The starting design was an 81-residue minibinder modelled against an IDEAL domain-containing protein from Bacillaceae.

Target sequence: MTVNHGGSLGMNYFLSYINLILVSRNCSLKQARDLTMELFFKNNIDQYGKETYERFMEAYRELEQKEV

Starting binder sequence: MLRALREYFRNALRYVEEDRPIPPEDLEEIRRIERRIIREIVRLLAGRVGPEEAERIRRLGERGLRRIERAYRRYARAAAQ

This is the structural model for those sequences.
Amino acid sequence: MTVNHGGSLGMNYFLSYINLILVSRNCSLKQARDLTMELFFKNNIDQYGKETYERFMEAYRELEQKEV
Amino acid sequence: MLRALREYFRNALRYVEEDRPIPPEDLEEIRRIERRIIREIVRLLAGRVGPEEAERIRRLGERGLRRIERAYRRYARAAAQ
């Protein structure tokens, strides 16, 4: 059974955003997460509302699953 | 590298134009943060390749950021009406 990837536009945005960080900084996925929390969210998960943080975490977890 | 950057701009533009979860009061701050972050990424990528590819990366970065800014301005005008 093929799982449909039909993630939200916000999830897709953060997928590509995290990938850019990974390729540009040659860092780990965990480091990319920590950097995003500092620079994008200013260490406040409610900076732009809970939905934005949730879309980011969905994208992060998707990439975590593919890290093998 | 160019592929990853193209994909980012494609998704960023679609996000702004088709899914608008950004509260209007946060729009300007998000634009500034994204612009700063992406400009740094472009600089890092351009530094890892030869001069011809670096120029392609810089042009793509400038063009992509300009397109996104126009989309944000359109979004901001619609929200103000």

All structures here were computed, so every effect on binding is a prediction and not a measurement.

The binder laid two helices against the target. On the first, Y8 rested among target Y13, S16, Y17 and L20, while R14, Y15, E18 and D19 gathered around L9 in a target loop. On the second, I33, I37 and I41 covered a greasy stretch that included target F40, L39, Y17 and L20. Binder E34 hydrogen-bonded to target Y13, and binder E29 formed a salt bridge with target K42. This design served as the first lead.

Round 1 tried Y8→F + V16→M + E34→D. Y8 and E34 both hydrogen-bonded to target Y13, E34 also lay against target F40, and V16 had no steady partner. Predicted binding after these mutations was much weaker. F8 kept its neighbours but had no hydroxyl to bond with, and M16 stayed clear of the target. The shorter D34 still bonded to Y13 but no longer reached F40. Binder Y15, I37 and L45 also lost some packing, suggesting a generally looser fit.

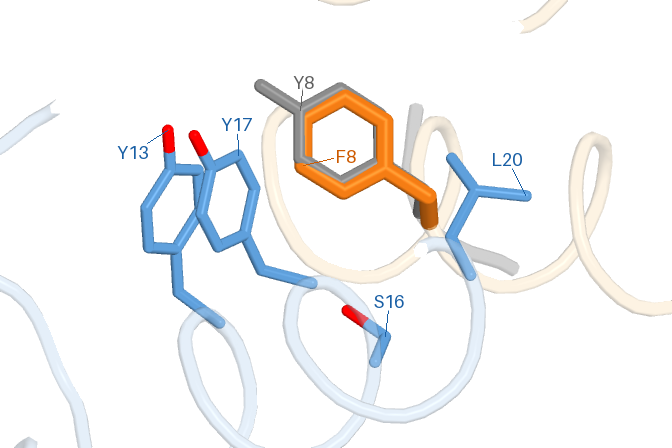
Y8→F among target Y13, S16, Y17 and L20, with the old side chain gray, the new one orange and target residues blue. The close-ups each come from a single predicted structure, whose polar contacts are dashed; the discussion ignores those that don't recur across predictions.

Round 2 combined A12→S + D19→Y + E34→Q. A12 sat against target Y13, D19 against L9, and E34 against both Y13 and F40. The variant was expected to bind far less avidly than the current lead. It could not be placed reliably on the target, so its contacts offered no explanation.

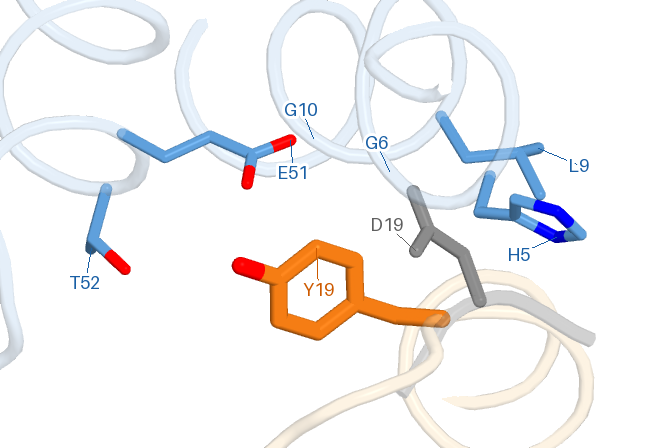
D19→Y with target H5, G6, L9, G10, E51 and T52.

In round 3, D19→S + I41→A shortened a side chain touching target L9 and another touching target L20 and S24. The result was predicted to be a worse binder than the current lead. S19 let go of L9, and A41 reached only L20. Giving up surface with nothing to replace it was a plausible cause.

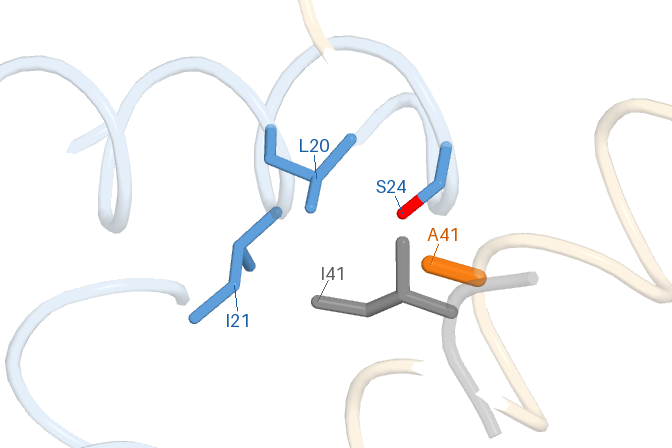
I41→A beside target L20, I21 and S24.

Round 4 brought E18→V + E34→L + I37→N. E18 touched target L9, E34 bonded to Y13, and I37 nestled among Y17, L39 and F40. In the model, this variant behaved as a severely compromised binder, and its pose shifted. V18 lost L9, and L34 could only lean on Y13. N37 gained a hydrogen bond to Y17 but left L39. Burying a polar amide means stripping away its water, a cost the new bond may not have repaid.

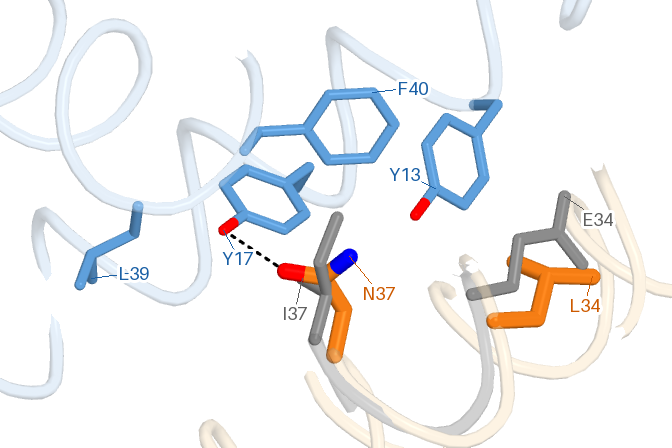
I37→N and E34→L near target Y13, Y17, L39 and F40, with the old binder laid onto the new pose.

Round 5 tested E34→D + L44→Q + L45→P. Alongside the change next to target Y13 and F40, this replaced leucines that covered target R25, V23 and S24. Computed binding was much weaker. D34 again held Y13 without F40, neither Q44 nor P45 kept a steady contact, and the binder shifted. Proline lacks the backbone NH that a helix relies on, so it may have distorted this end of the interface.

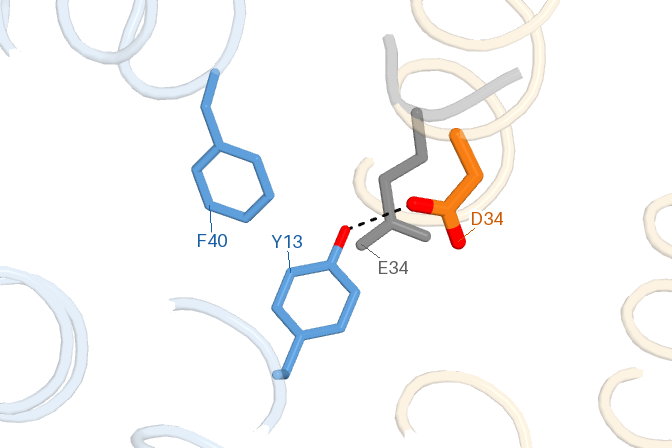
E34→D with target Y13 and F40.

Round 6 paired E7→A + E18→D. E7 only grazed target S16, and E18 rested on target L9. The variant was predicted to bind far less avidly than the current lead. A7 still grazed S16, while D18 fell short of L9. So small a change in contacts did not explain so large a drop, although aspartate's poorer fit to helices may have contributed.

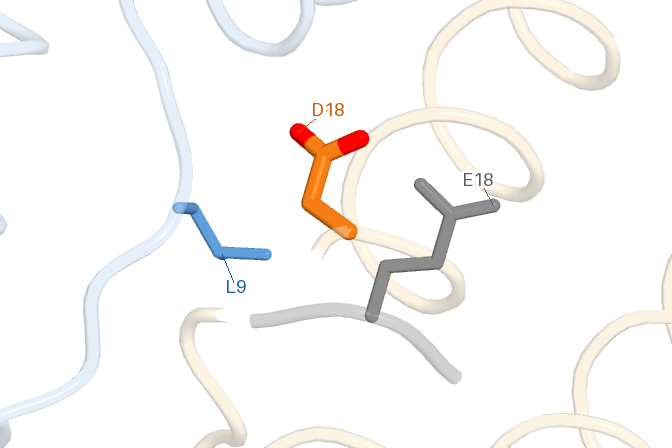
E18→D beside target L9.

Round 7 made D26→L + L44→S, at opposite ends of the second helix, where D26 met target Y48 and L44 met target R25. The prediction was for a far worse binder than the current lead. No dependable pose emerged, leaving it unclear which mutation was responsible.

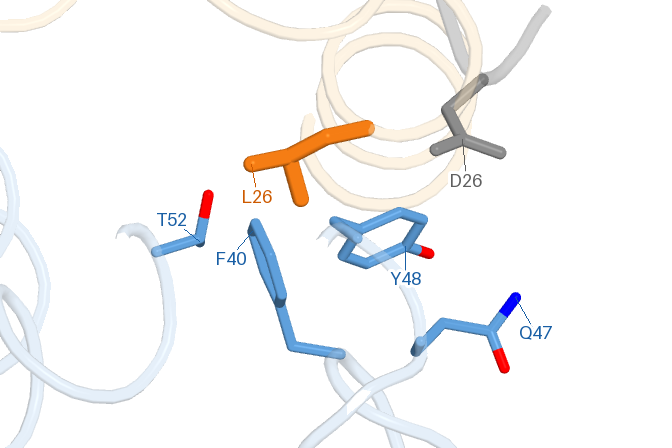
D26→L near target F40, Q47, Y48 and T52, with the variant laid onto the earlier design's pose.

In round 8, E34→H + L45→P replaced the glutamate bonded to target Y13 and the leucine over target V23 and S24. The variant behaved computationally as a badly compromised binder, and its position on the target was uncertain. As in round 5, a helical proline and the loss of E34 were both suspects.

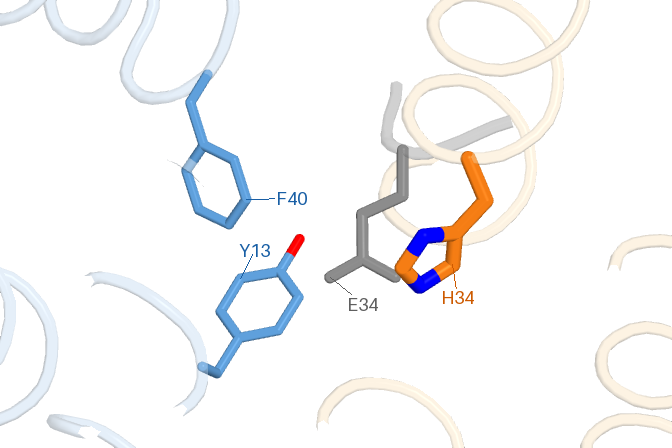
E34→H with target Y13 and F40.

Round 9 tried Y8→F + I37→F + I41→A. Y8 bonded to target Y13 and touched S16, Y17 and L20. I37 lay on target Y17, L39 and F40, and I41 on L20 and S24. Predicted binding was stronger, and this variant became the current lead. F37 traded L39 and F40 for L20 and I21 while keeping Y17. F8 retained its packing, A41 touched L20, and binder E34 now packed against Y13 as well as bonding to it.

Y8→F and I41→A had each appeared in a losing variant, which pointed to I37→F or to the combination. Positions 37 and 41 lie one helical turn apart, so the small alanine may have made room for the ring.

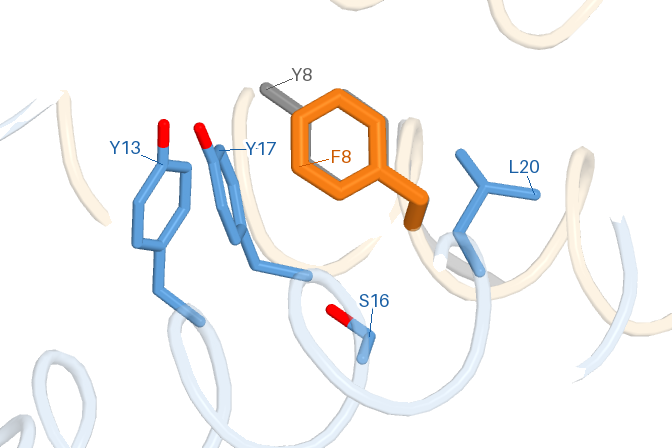
Y8→F against target Y13, S16, Y17 and L20.

Round 10 introduced E18→K + R20→K + E34→M. In the current lead, neither E18 nor R20 had a steady partner, while E34 held target Y13. The variant was expected to bind far less avidly. The lysines found no lasting contacts, and M34 lay against Y13 without a hydrogen bond. Losing the carboxylate was the likeliest cause, though the retained bond in the aspartate variants suggested that reach mattered too.

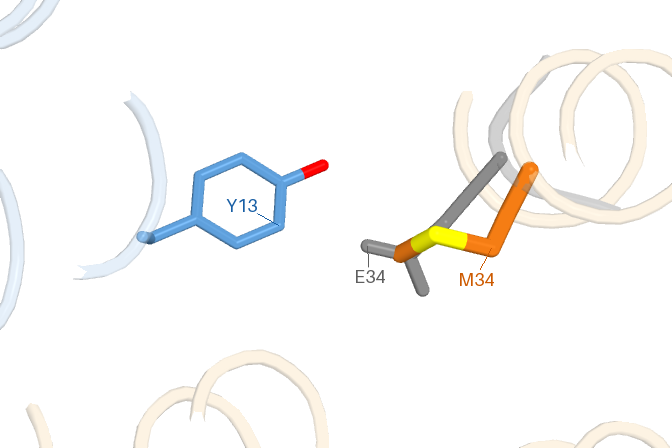
E34→M beside target Y13.

Round 11 combined I33→A + F37→W. I33 covered target F40, and F37 sat on Y17, L20 and I21. This was computed to be a much worse binder than the current lead. A33 lost touch with the target. W37 kept the phenylalanine's partners and added L39, but binder E34 stopped packing on Y13. The larger ring may have crowded the site, a reminder that extra contact need not mean better fit.

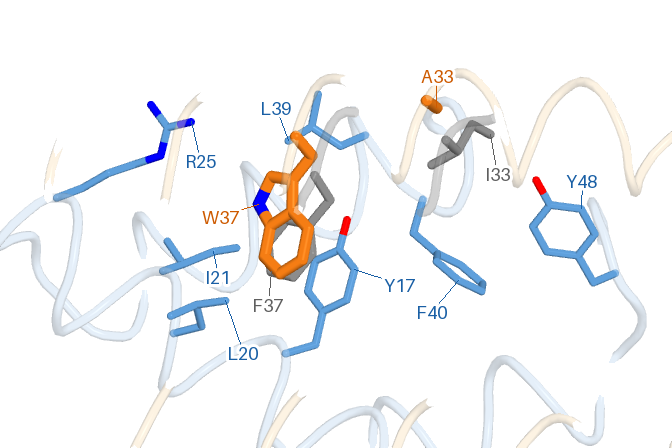
F37→W and I33→A with target Y17, L20, I21, R25, L39, F40 and Y48.

In round 12, L5→F + F8→L swapped residues that both touched target L20, with F8 also spanning Y13, S16 and Y17. The variant behaved as a heavily compromised binder in the prediction. F5 still met L20, but L8 no longer did. A broad aromatic ring at position 8 probably filled this surface better than a branched leucine.

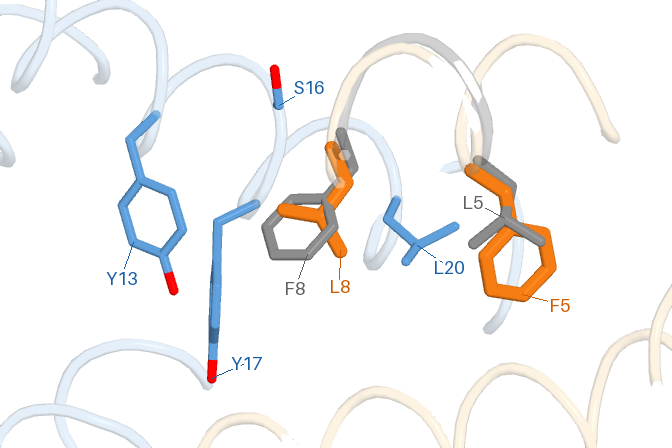
F8→L and L5→F among target Y13, S16, Y17 and L20.

Round 13 tested Y15→Q + R20→W + F37→M. Y15 lay on target L9, G10 and Y13, R20 had no steady partner, and F37 covered target Y17, L20 and I21. Predicted binding was about the same, so the current lead stayed. Q15 hydrogen-bonded to the backbone of target S8 and G10, W20 touched G7, and M37 lost I21. Gains at the target loop may have offset a poorer fit at position 37.

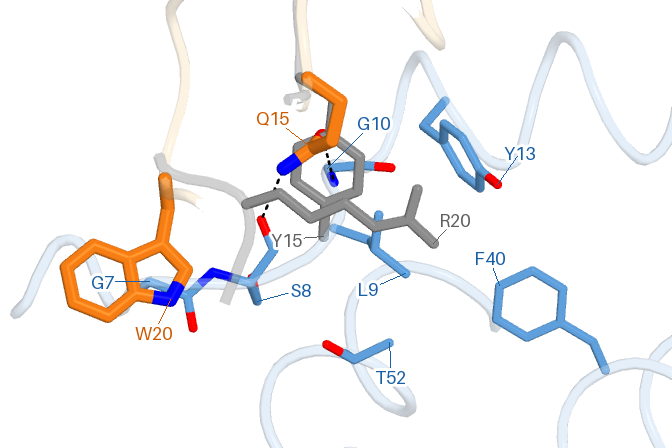
Y15→Q and R20→W with target G7, S8, L9, G10, Y13, F40 and T52.

Round 14 made A4→W + F37→K. A4 sat by target L20 and V23, and F37 on the patch formed by Y17, L20 and I21. The variant was predicted to bind far less avidly than the current lead. It adopted a different pose, with W4 on target N19 and K37 without a steady contact. Either a charge facing the greasy patch or the bulk at position 4 could have displaced it.

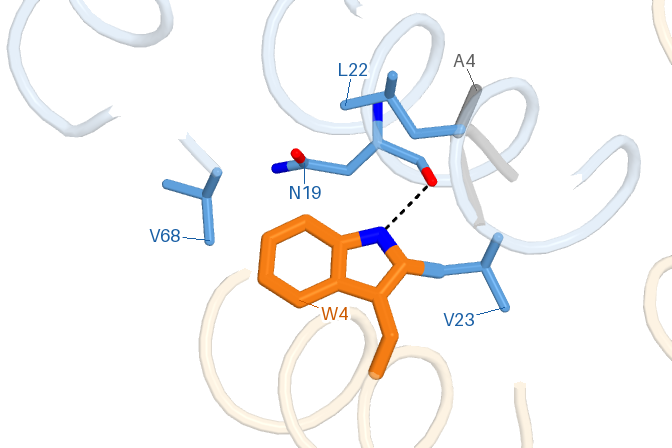
A4→W near target N19, L22, V23 and V68, with the old binder laid onto the new pose.

Round 15 brought F8→Y + E18→K + I33→R. F8 lay against target Y13, S16, Y17 and L20, E18 had no steady contact, and I33 touched F40. The variant was modelled as about as good a binder as the current lead, which was retained. Y8 restored the bond to Y13, and K18 reached L9. R33 bonded to the backbone of target L39 but came close to the positive K42, so attraction and repulsion may have cancelled.

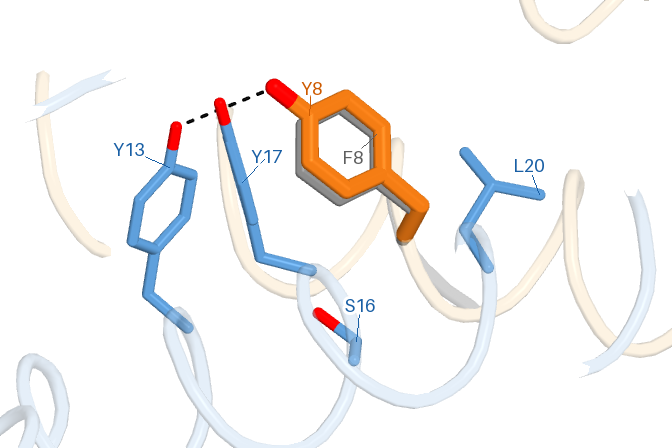
F8→Y with target Y13, S16, Y17 and L20.

Round 16 paired Y15→E + I33→S, replacing the tyrosine on target L9, G10 and Y13 and the isoleucine on target F40. The variant behaved as an improved binder in the model and became the current lead. E15 kept L9 and Y13 and hydrogen-bonded to the backbone of G10, while binder P21 gained contact with L9. S33 only brushed target L39 and K42, and binder R36 now sat near the like-charged K42. Loops expose backbone groups that a polar side chain can engage, as Q15 had also shown. That may explain the gain, though neither mutation was tested alone.

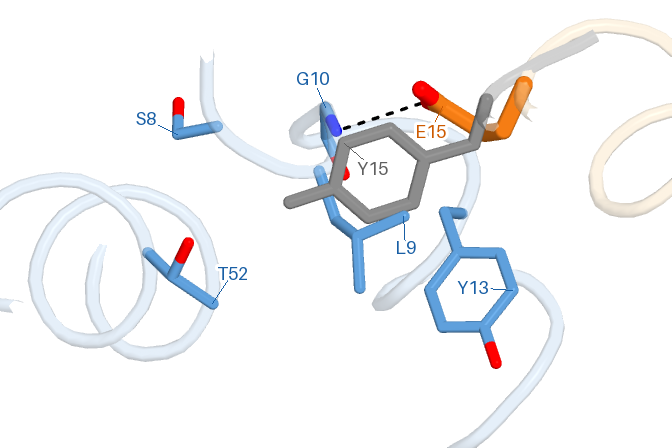
Y15→E beside target S8, L9, G10, Y13 and T52.

Round 17 tried P24→G + S33→A. P24, at the start of the second helix, had no steady target contact, and S33 skimmed target L39 and K42. Predicted binding was much weaker. G24 also stayed clear of the target, A33 just brushed L39, and binder P21 lost its hold on target G7, S8 and L9. Exchanging rigid proline for flexible glycine may have loosened the adjoining binder loop, although alanine at 33 had also featured in round 11's decline.

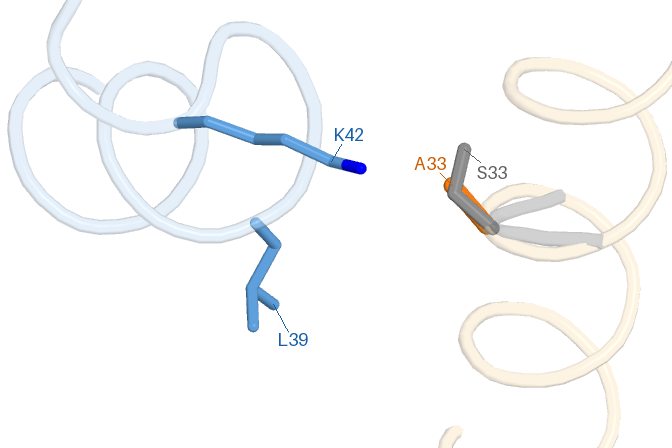
S33→A near target L39 and K42.

The round 16 design was the best overall, carrying Y8→F + Y15→E + I33→S + I37→F + I41→A. It was predicted to bind far better than the starting design, with a confidently modelled interface.

Final binder sequence: MLRALREFFRNALREVEEDRPIPPEDLEEIRRSERRFIREAVRLLAGRVGPEEAERIRRLGERGLRRIERAYRRYARAAAQ

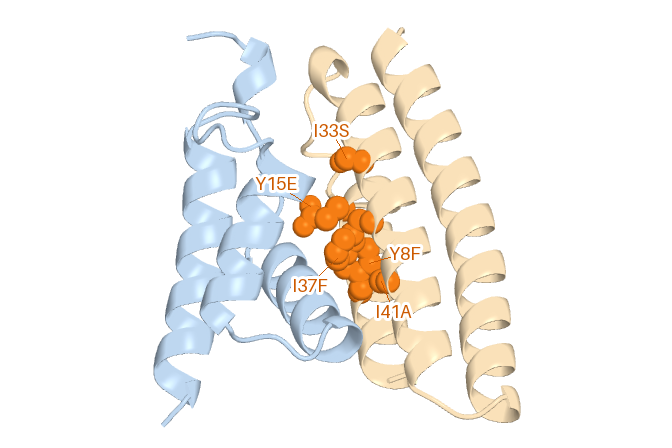
The final complex, with the target pale blue, the binder pale orange and side chains that differ from the start as orange spheres.

For this target, the predictions favored a hydrophobic centre with well-placed polar groups around it. Binder position 8 suited an aromatic ring across target Y13, S16, Y17 and L20. Position 37 did best as phenylalanine on target Y17, L20 and I21, accompanied by a small residue at 41. Position 15 suited glutamate or glutamine reaching the target's backbone at G10. Glutamate at 34, bonded to target Y13, appeared worth keeping, since every variant that replaced it fared far worse, though always alongside other mutations.

The favored design also kept binder N11 bonded to target N12 and S16, E29 paired with target K42, and leucines at 44 and 45 over target V23, S24 and R25. Position 33 did not need to be hydrophobic. The predictions argued against asparagine, lysine or tryptophan at 37, bulk at 4, proline at 45 and glycine at 24, with the caution that each was seen only in combination.